# Nanobody design against a putative pre-16S rRNA nuclease

The target is a putative pre-16S rRNA nuclease from Armatimonas.

Target sequence: MRLLGVDLGTKRIGIAVTDELGFGAYPRTTLARARSRAEDIAAILAWAEREAAEAIVIGLPLSFQGTKNDWTLHCERFAAALGESTALPIILQDEFLSSQEAQADLIAAGVSRKRRDAVIDQAAAVRILESYLKSQ

Starting nanobody (VHH), numbered sequentially along the chain: QVQLVETGGGLVQPGGSLKLSCAASGSVLSMRASGWYRQAPGKQRELVATMGGDGSTYSEDSVKGRFTISRDNAKNTVYLQMNSLKPEDTAVYYCNAIIKGNNYELYWGQGTQVTVSS

The two are predicted to dock like this:
Amino acid sequence: MRLLGVDLGTKRIGIAVTDELGFGAYPRTTLARARSRAEDIAAILAWAEREAAEAIVIGLPLSFQGTKNDWTLHCERFAAALGESTALPIILQDEFLSSQEAQADLIAAGVSRKRRDAVIDQAAAVRILESYLKSQ
Amino acid sequence: QVQLVETGGGLVQPGGSLKLSCAASGSVLSMRASGWYRQAPGKQRELVATMGGDGSTYSEDSVKGRFTISRDNAKNTVYLQMNSLKPEDTAVYYCNAIIKGNNYELYWGQGTQVTVSS
Repeated sequence: MRLLGVDLGTKRIGIAVTDELGFGAYPRTTLARARSRAEDIAAILAWAEREAAEAIVIGLPLSFQGTKNDWTLHCERFAAALGESTALPIILQDEFLSSQEAQADLIAAGVSRKRRDAVIDQAAAVRILESYLKSQ
Repeated sequence: QVQLVETGGGLVQPGGSLKLSCAASGSVLSMRASGWYRQAPGKQRELVATMGGDGSTYSEDSVKGRFTISRDNAKNTVYLQMNSLKPEDTAVYYCNAIIKGNNYELYWGQGTQVTVSS
């Protein structure tokens, strides 16, 4: 089953995909956040169609529930709006890895800060998919 | 399989009250974030109120002070108490919820009609 992985950020959206058998996950792109949520959703759905995805896995940042953080509610609203705009199943995967781990690997590899920011978003989307696949 | 079913819609006069229910059935381990949305004829669906997994709530300005979202975790049911209803509140009301069965997934109800007219 081919899955589209989505890491929703404040400024960027990381996109990843699984293979058809769901064996592994691979980065695809980083989208800049658009002026409206509807435009962001359209871009995600265009990628889901391009990759022939059968479901969308979006990260839910549950690790910060100890504060009244509107970002969790924003992500939940985003997932709801995404699900309103497609018949594809919307799966929410608990965020389990920080960008810090991915960033440390890229710093060690000598990647520039601008390039690291883009790659970190895609790496987070890959790790969301990997976490989902392991939970199956 | 998990399903969400809304009840409690109907015809009511301006100034009246209704309480909508959204019950989850099936293999439900927990219910987290949930929300109520509405769609009037010829308009886009709009958010009305949400409740996060931590119990925090949001309401849109157009309904703030009149509508209250609540949840009964023992019954896996989300409510929308609607007071001081206006003709502008006439719409199909939909609930959604992030529910843990095997995975966390977003589910939508089929909608319930609320009509406010004299």

All structures and effects described here are computed predictions, and real binding may differ.

## Design 1: R32->Y, G52->Y and G53->A

Swapping R32->Y in the binder's CDR1, together with G52->Y and G53->A in CDR2, is predicted to be deleterious. In the starting design, R32 lies against target L62, G52 grazes target L73 and E76, and G53 grazes E76. The variant cannot be placed reliably on the target, and no single swap can be blamed. The starting sequence remains the working design.

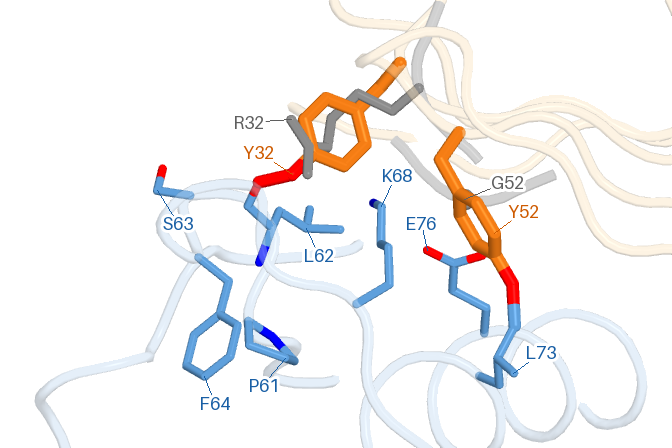
R32->Y and G52->Y near target L62, L73 and E76, with old side chains in gray, new ones in orange and target residues in blue. Dashes in these pictures mark polar contacts in a single prediction; the text follows the consensus of the predictions, so the two can differ.

## Design 2: G53->A

Alone, G53->A comes out ahead in the prediction and enters the working design. Where the glycine only brushed target E76, the alanine lightly touches K68, L73 and E76, although binder Y58 loses its packing against target R77. The added methyl may fill a little space or stiffen CDR2.

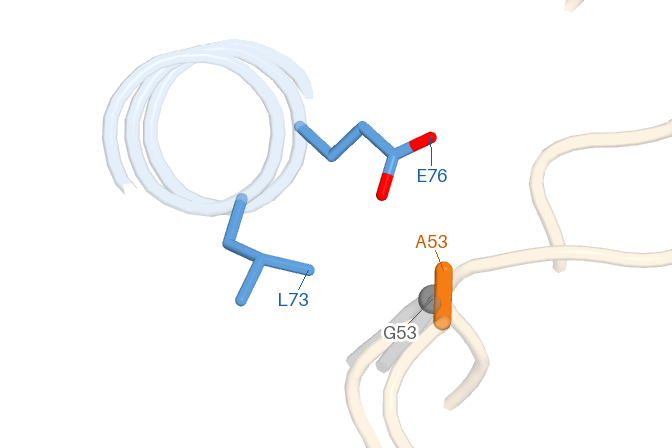
G53->A beside target L73 and E76, with the old binder laid onto the new pose.

## Design 3: D54->N

With D54->N in CDR2, predicted binding is much weaker. The aspartate rests against target K68 and L73, whereas the asparagine variant has no dependable pose. Asparagine keeps the size but drops the negative charge, which may matter near a lysine or for the loop's shape.

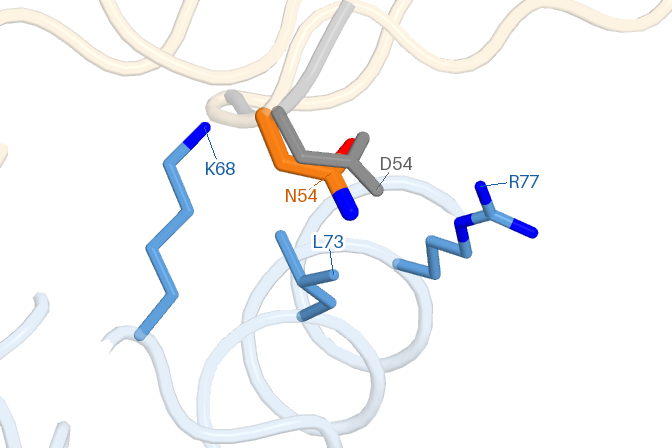
D54->N near target K68, L73 and R77, with the variant laid onto the earlier design's pose.

## Design 4: D54->E

The D54->E variant is a far poorer predicted binder. Glutamate keeps the charge and adds a methylene, yet the model again finds no convincing placement. Taken together, the two swaps suggest that this spot by target K68 and L73 needs both the short reach and the carboxylate of aspartate. D54 stays.

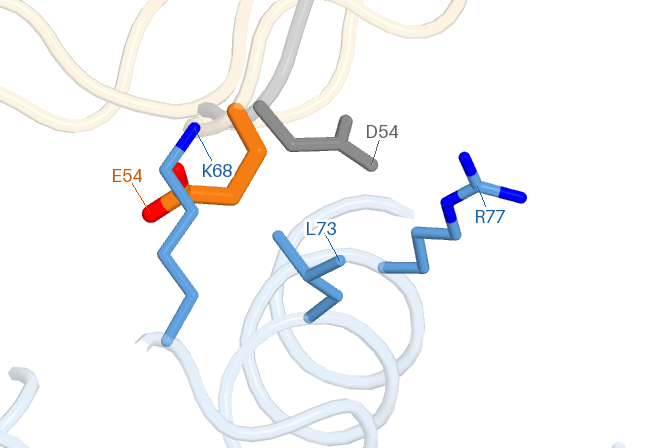
D54->E near target K68, L73 and R77, with the variant laid onto the earlier design's pose.

## Design 5: A33->R, G52->Y and N103->S

Combining A33->R in CDR1, G52->Y in CDR2 and N103->S in CDR3 is predicted to be strongly deleterious. In the working design, A33 sits against target E76, N103 against target Y132, and G52 has no consistent partner. The variant's pose is too uncertain to read contacts from, and all three swaps are set aside. It shares G52->Y with design 1, which raises suspicion without isolating that swap.

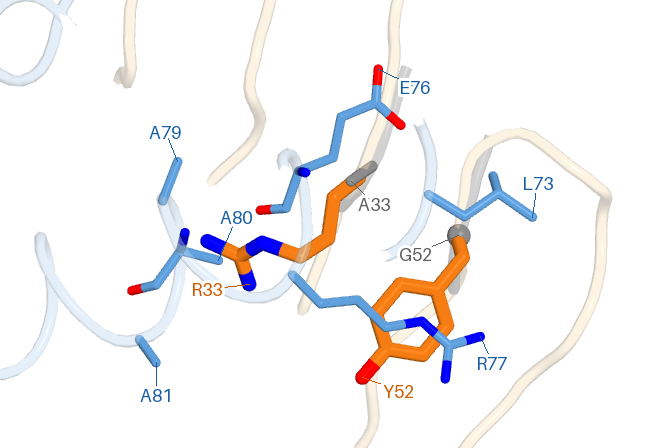
G52->Y and A33->R near target L73, E76, R77 and A80, with the variant laid onto the earlier design's pose.

## Design 6: A33->R, N103->S and E105->V

A33->R and N103->S, now joined by E105->V in CDR3, give stronger predicted binding, and all three are carried forward. R33 keeps alanine's packing on target E76 and adds a salt bridge to it. S103 only skims target I91, Y132 and Q136. V105 trades glutamate's packing on I91 for light contact along the target strand from I90 to L92.

The pose also shifts, bringing in the binder's framework: L47 packs against target R77, E60 forms a salt bridge with R77, and W108 hydrogen-bonds to the backbone of target A80. This design alone cannot divide the credit among the swaps.

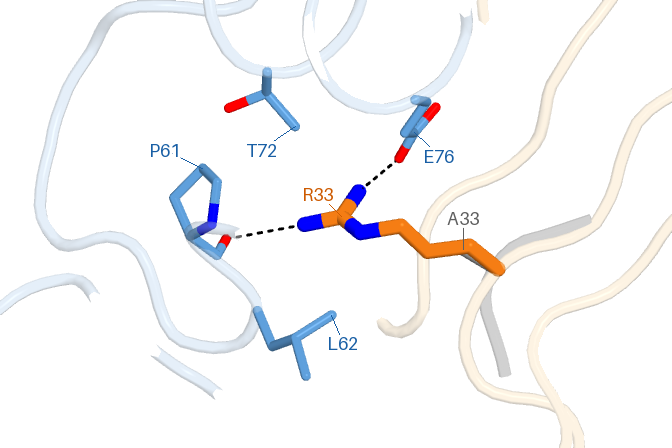
A33->R near target L62, T72 and E76, with the old binder laid onto the new pose.

## Design 7: Y104->S

Y104->S in CDR3 falls far behind the working design in the prediction. The tyrosine packs against target L62 and L92, while its backbone hydrogen-bonds to that of L92. With serine, no reliable pose emerges. Serine could in principle make the same backbone bond, so the likely loss is the ring's cover over the two leucines.

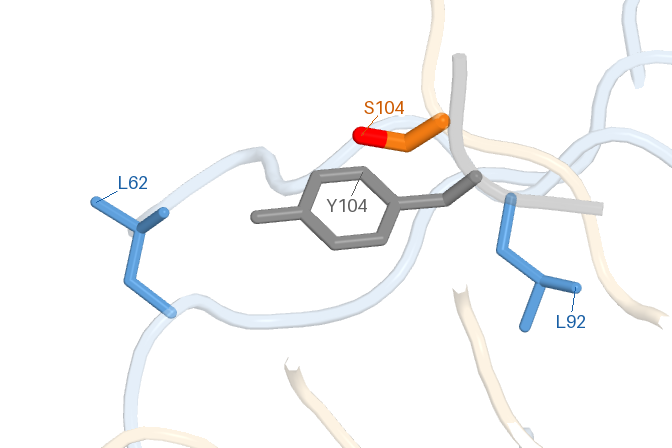
Y104->S beside target L62 and L92.

## Design 8: V105->M

Predicted binding is weaker after V105->M, so valine stays. Methionine packs on target I91, where valine just brushed I90, I91 and L92. Closer contact does not help here, perhaps because β-branched valine better supports the extended backbone that pairs CDR3 with the target strand.

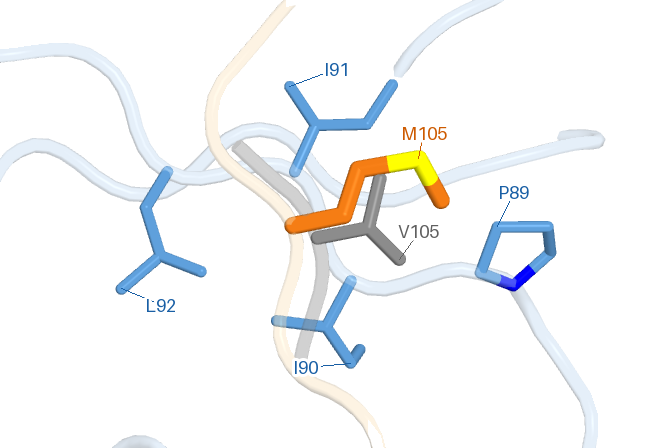
V105->M beside target I90, I91 and L92.

## Design 9: R33->A

The reversion R33->A is predicted to be deleterious. Alanine still touches target E76, but the salt bridge is gone. So are the bridge from binder E60 to target R77 and the hydrogen bond from binder W108 to target A80. This isolates R33 as a contributor in design 6 and suggests that it helps hold the shifted pose.

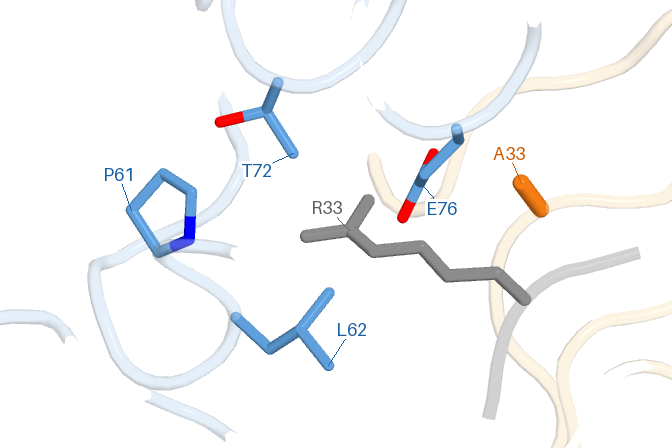
R33->A near target L62, T72 and E76.

## Design 10: R32->Y

On its own, R32->Y makes a much better predicted binder, which becomes the working design. Both arginine and tyrosine pack on target L62 and hydrogen-bond to its backbone, so the contacts do not explain the gain. An uncharged, more hydrophobic side chain may simply suit the leucine. The same swap appeared in design 1, but on a different background and accompanied by G52->Y.

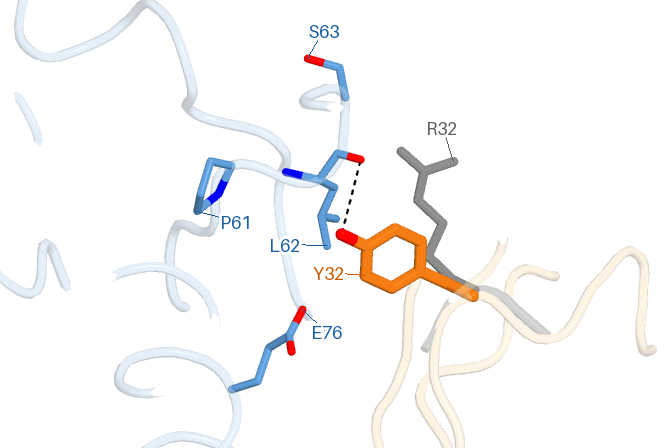
R32->Y near target P61, L62, S63 and E76.

## Design 11: L106->W

L106->W in CDR3 leaves predicted binding far weaker. The leucine packs against A80 on the target helix, while its backbone hydrogen-bonds to that of I90 on the strand. The tryptophan variant has no trustworthy pose, probably because the indole is too large to fit between helix and strand.

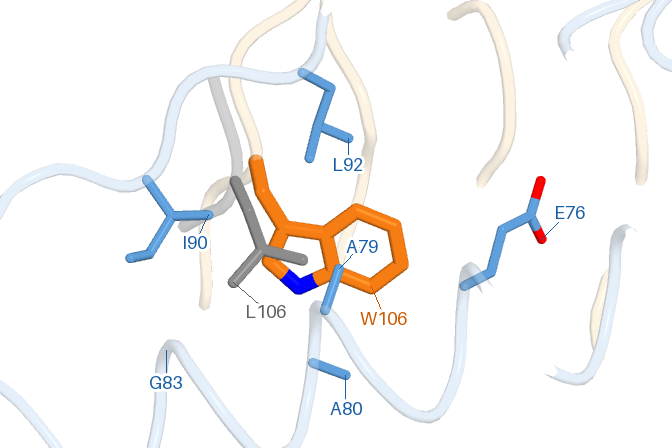
L106->W among target A79, A80, G83, I90 and L92.

## Design 12: R33->Y

The swap R33->Y is predicted to be highly deleterious. Arginine both packs and pairs its charge with target E76, whereas the tyrosine variant cannot be positioned with confidence. Bulk is apparently no substitute for a flexible, positively charged side chain, and R33 is retained.

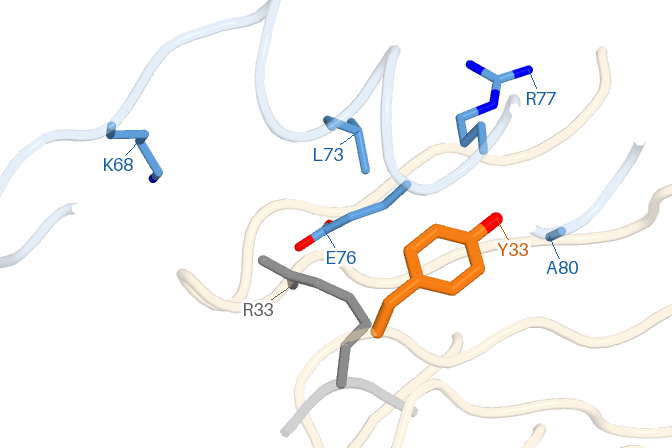
R33->Y near target K68, L73, E76 and R77.

## Design 13: N96->L

N96->L, at the base of CDR3, is predicted to be beneficial and joins the working design. Asparagine hardly reaches target A80, while leucine packs against it. A nonpolar side chain of similar size plausibly suits the alanine's methyl group better than an amide does.

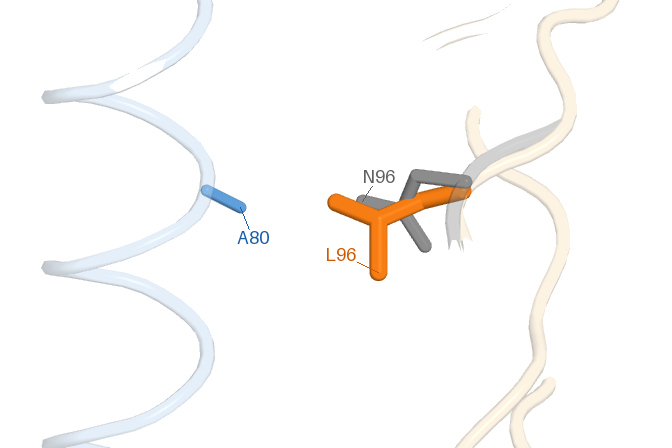
N96->L beside target A80.

## Design 14: Y58->R

Y58->R in CDR2 is about neutral in the prediction, and the working design keeps its tyrosine. Y58 packs on target L73, whereas arginine puts a positive charge close to target R77. Elsewhere, binder Y32 gains a hydrogen bond to target E76, while binder R33 and Y37 lose their packing on E76 and A80, respectively. These changes may offset one another.

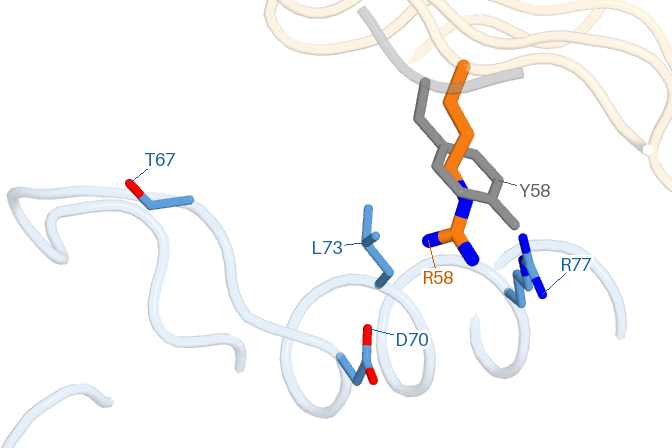
Y58->R near target T67, D70, L73 and R77.

## Design 15: R33->D

Reversing the charge with R33->D gives a poorer predicted binder. Aspartate finds a salt bridge with target K68, but it gives up arginine's bridge to E76 and sits near that like charge. The new pairing apparently does not cover the cost.

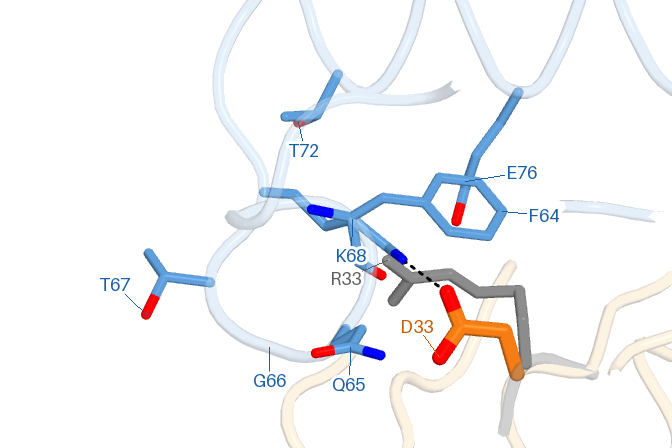
R33->D near target K68, T72 and E76.

## Design 16: R33->A

On the background that now includes Y32 and L96, R33->A comes out far behind in the prediction. Arginine's packing and salt bridge with target E76 disappear, and alanine makes no lasting contact in their place. The penalty is larger than in design 9, where alanine still reached E76. Every alternative tried at this position lacks the positive charge, and R33 stays.

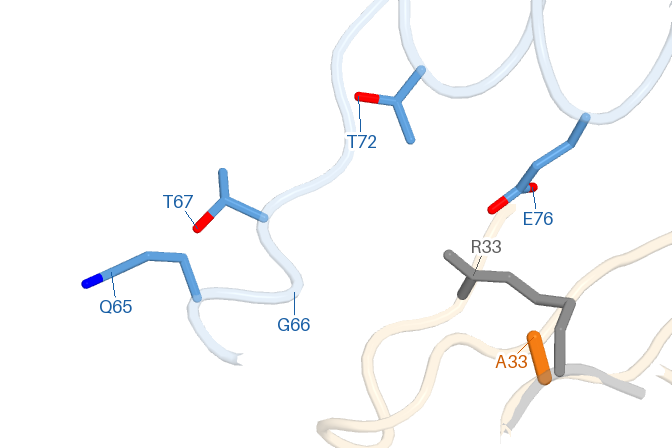
R33->A near target Q65, G66, T72 and E76.

## Design 17: Y32->V

Predicted binding is essentially unchanged by Y32->V. In the working design, the tyrosine packs on target L62 and now hydrogen-bonds to the backbone of F64, while valine packs on F64 instead. Neither the ring nor its hydrogen bond seems essential, which fits a general preference for hydrophobic contact with this loop. Y32 is kept.

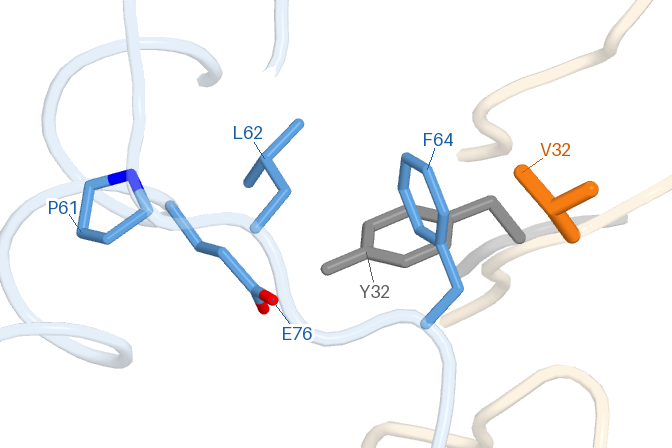
Y32->V near target P61, L62, F64 and E76.

## Design 18: Y58->D

Y58->D is predicted to be neutral and is not adopted. Aspartate exchanges tyrosine's packing on target L73 for packing and a salt bridge with target K68. As with arginine here, binder Y32 gains a hydrogen bond to target E76, while binder R33 and Y37 stop packing on E76 and A80. With aromatic, positive and negative side chains faring alike, position 58 looks permissive.

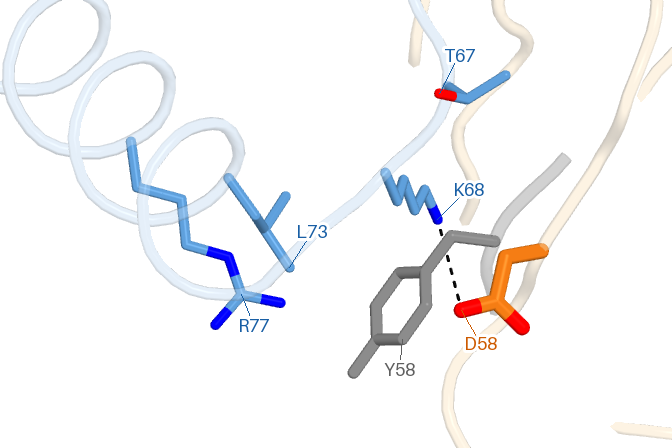
Y58->D near target T67, K68, L73 and R77.

## Final design: R32->Y, A33->R, G53->A, N96->L, N103->S and E105->V

Design 13 is the best overall. It is a far better predicted binder than the starting nanobody, and its interface is modelled with confidence.

Final sequence: QVQLVETGGGLVQPGGSLKLSCAASGSVLSMYRSGWYRQAPGKQRELVATMGADGSTYSEDSVKGRFTISRDNAKNTVYLQMNSLKPEDTAVYYCLAIIKGNSYVLYWGQGTQVTVSS

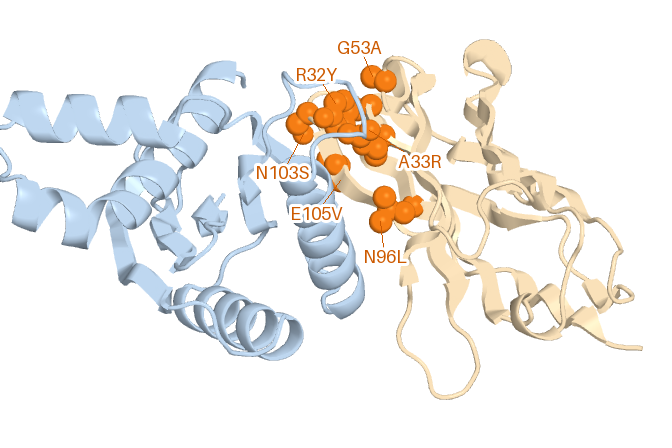
The whole final complex, with the target in pale blue, the binder in pale orange and side chains that differ from the start as orange spheres.

## What this target wants from a binder

The predictions favor a binder that pairs with the target's I90–L92 strand and covers the neighboring helix. In CDR3, Y104 and L106 form backbone hydrogen bonds with target L92 and I90, and I98 packs on L92. The preferred side chains are a large ring at binder position 104, valine over methionine at 105, and leucine at 106.

Along the helix, target A79, A80 and G83 offer a nonpolar surface, met by binder Y37, L96, L106 and W108. Three salt bridges surround it: binder R33 to target E76, E60 to R77, and R45 to E84. Only the first was probed by swaps, and arginine beats alanine, tyrosine and aspartate there in the predictions.

At the target's L62–G66 loop, the predictions favor an uncharged, hydrophobic residue at binder position 32, with tyrosine and valine performing alike. They also favor aspartate at 54, which lies against target Q65 and G66 in the final model, and alanine over glycine at 53. Position 58 tolerates variety.

The predictions argue against removing the positive charge at 33, replacing D54 even conservatively, shrinking Y104 to serine or enlarging L106 to tryptophan. Tyrosine at 52 is also suspect, although it was never tried alone.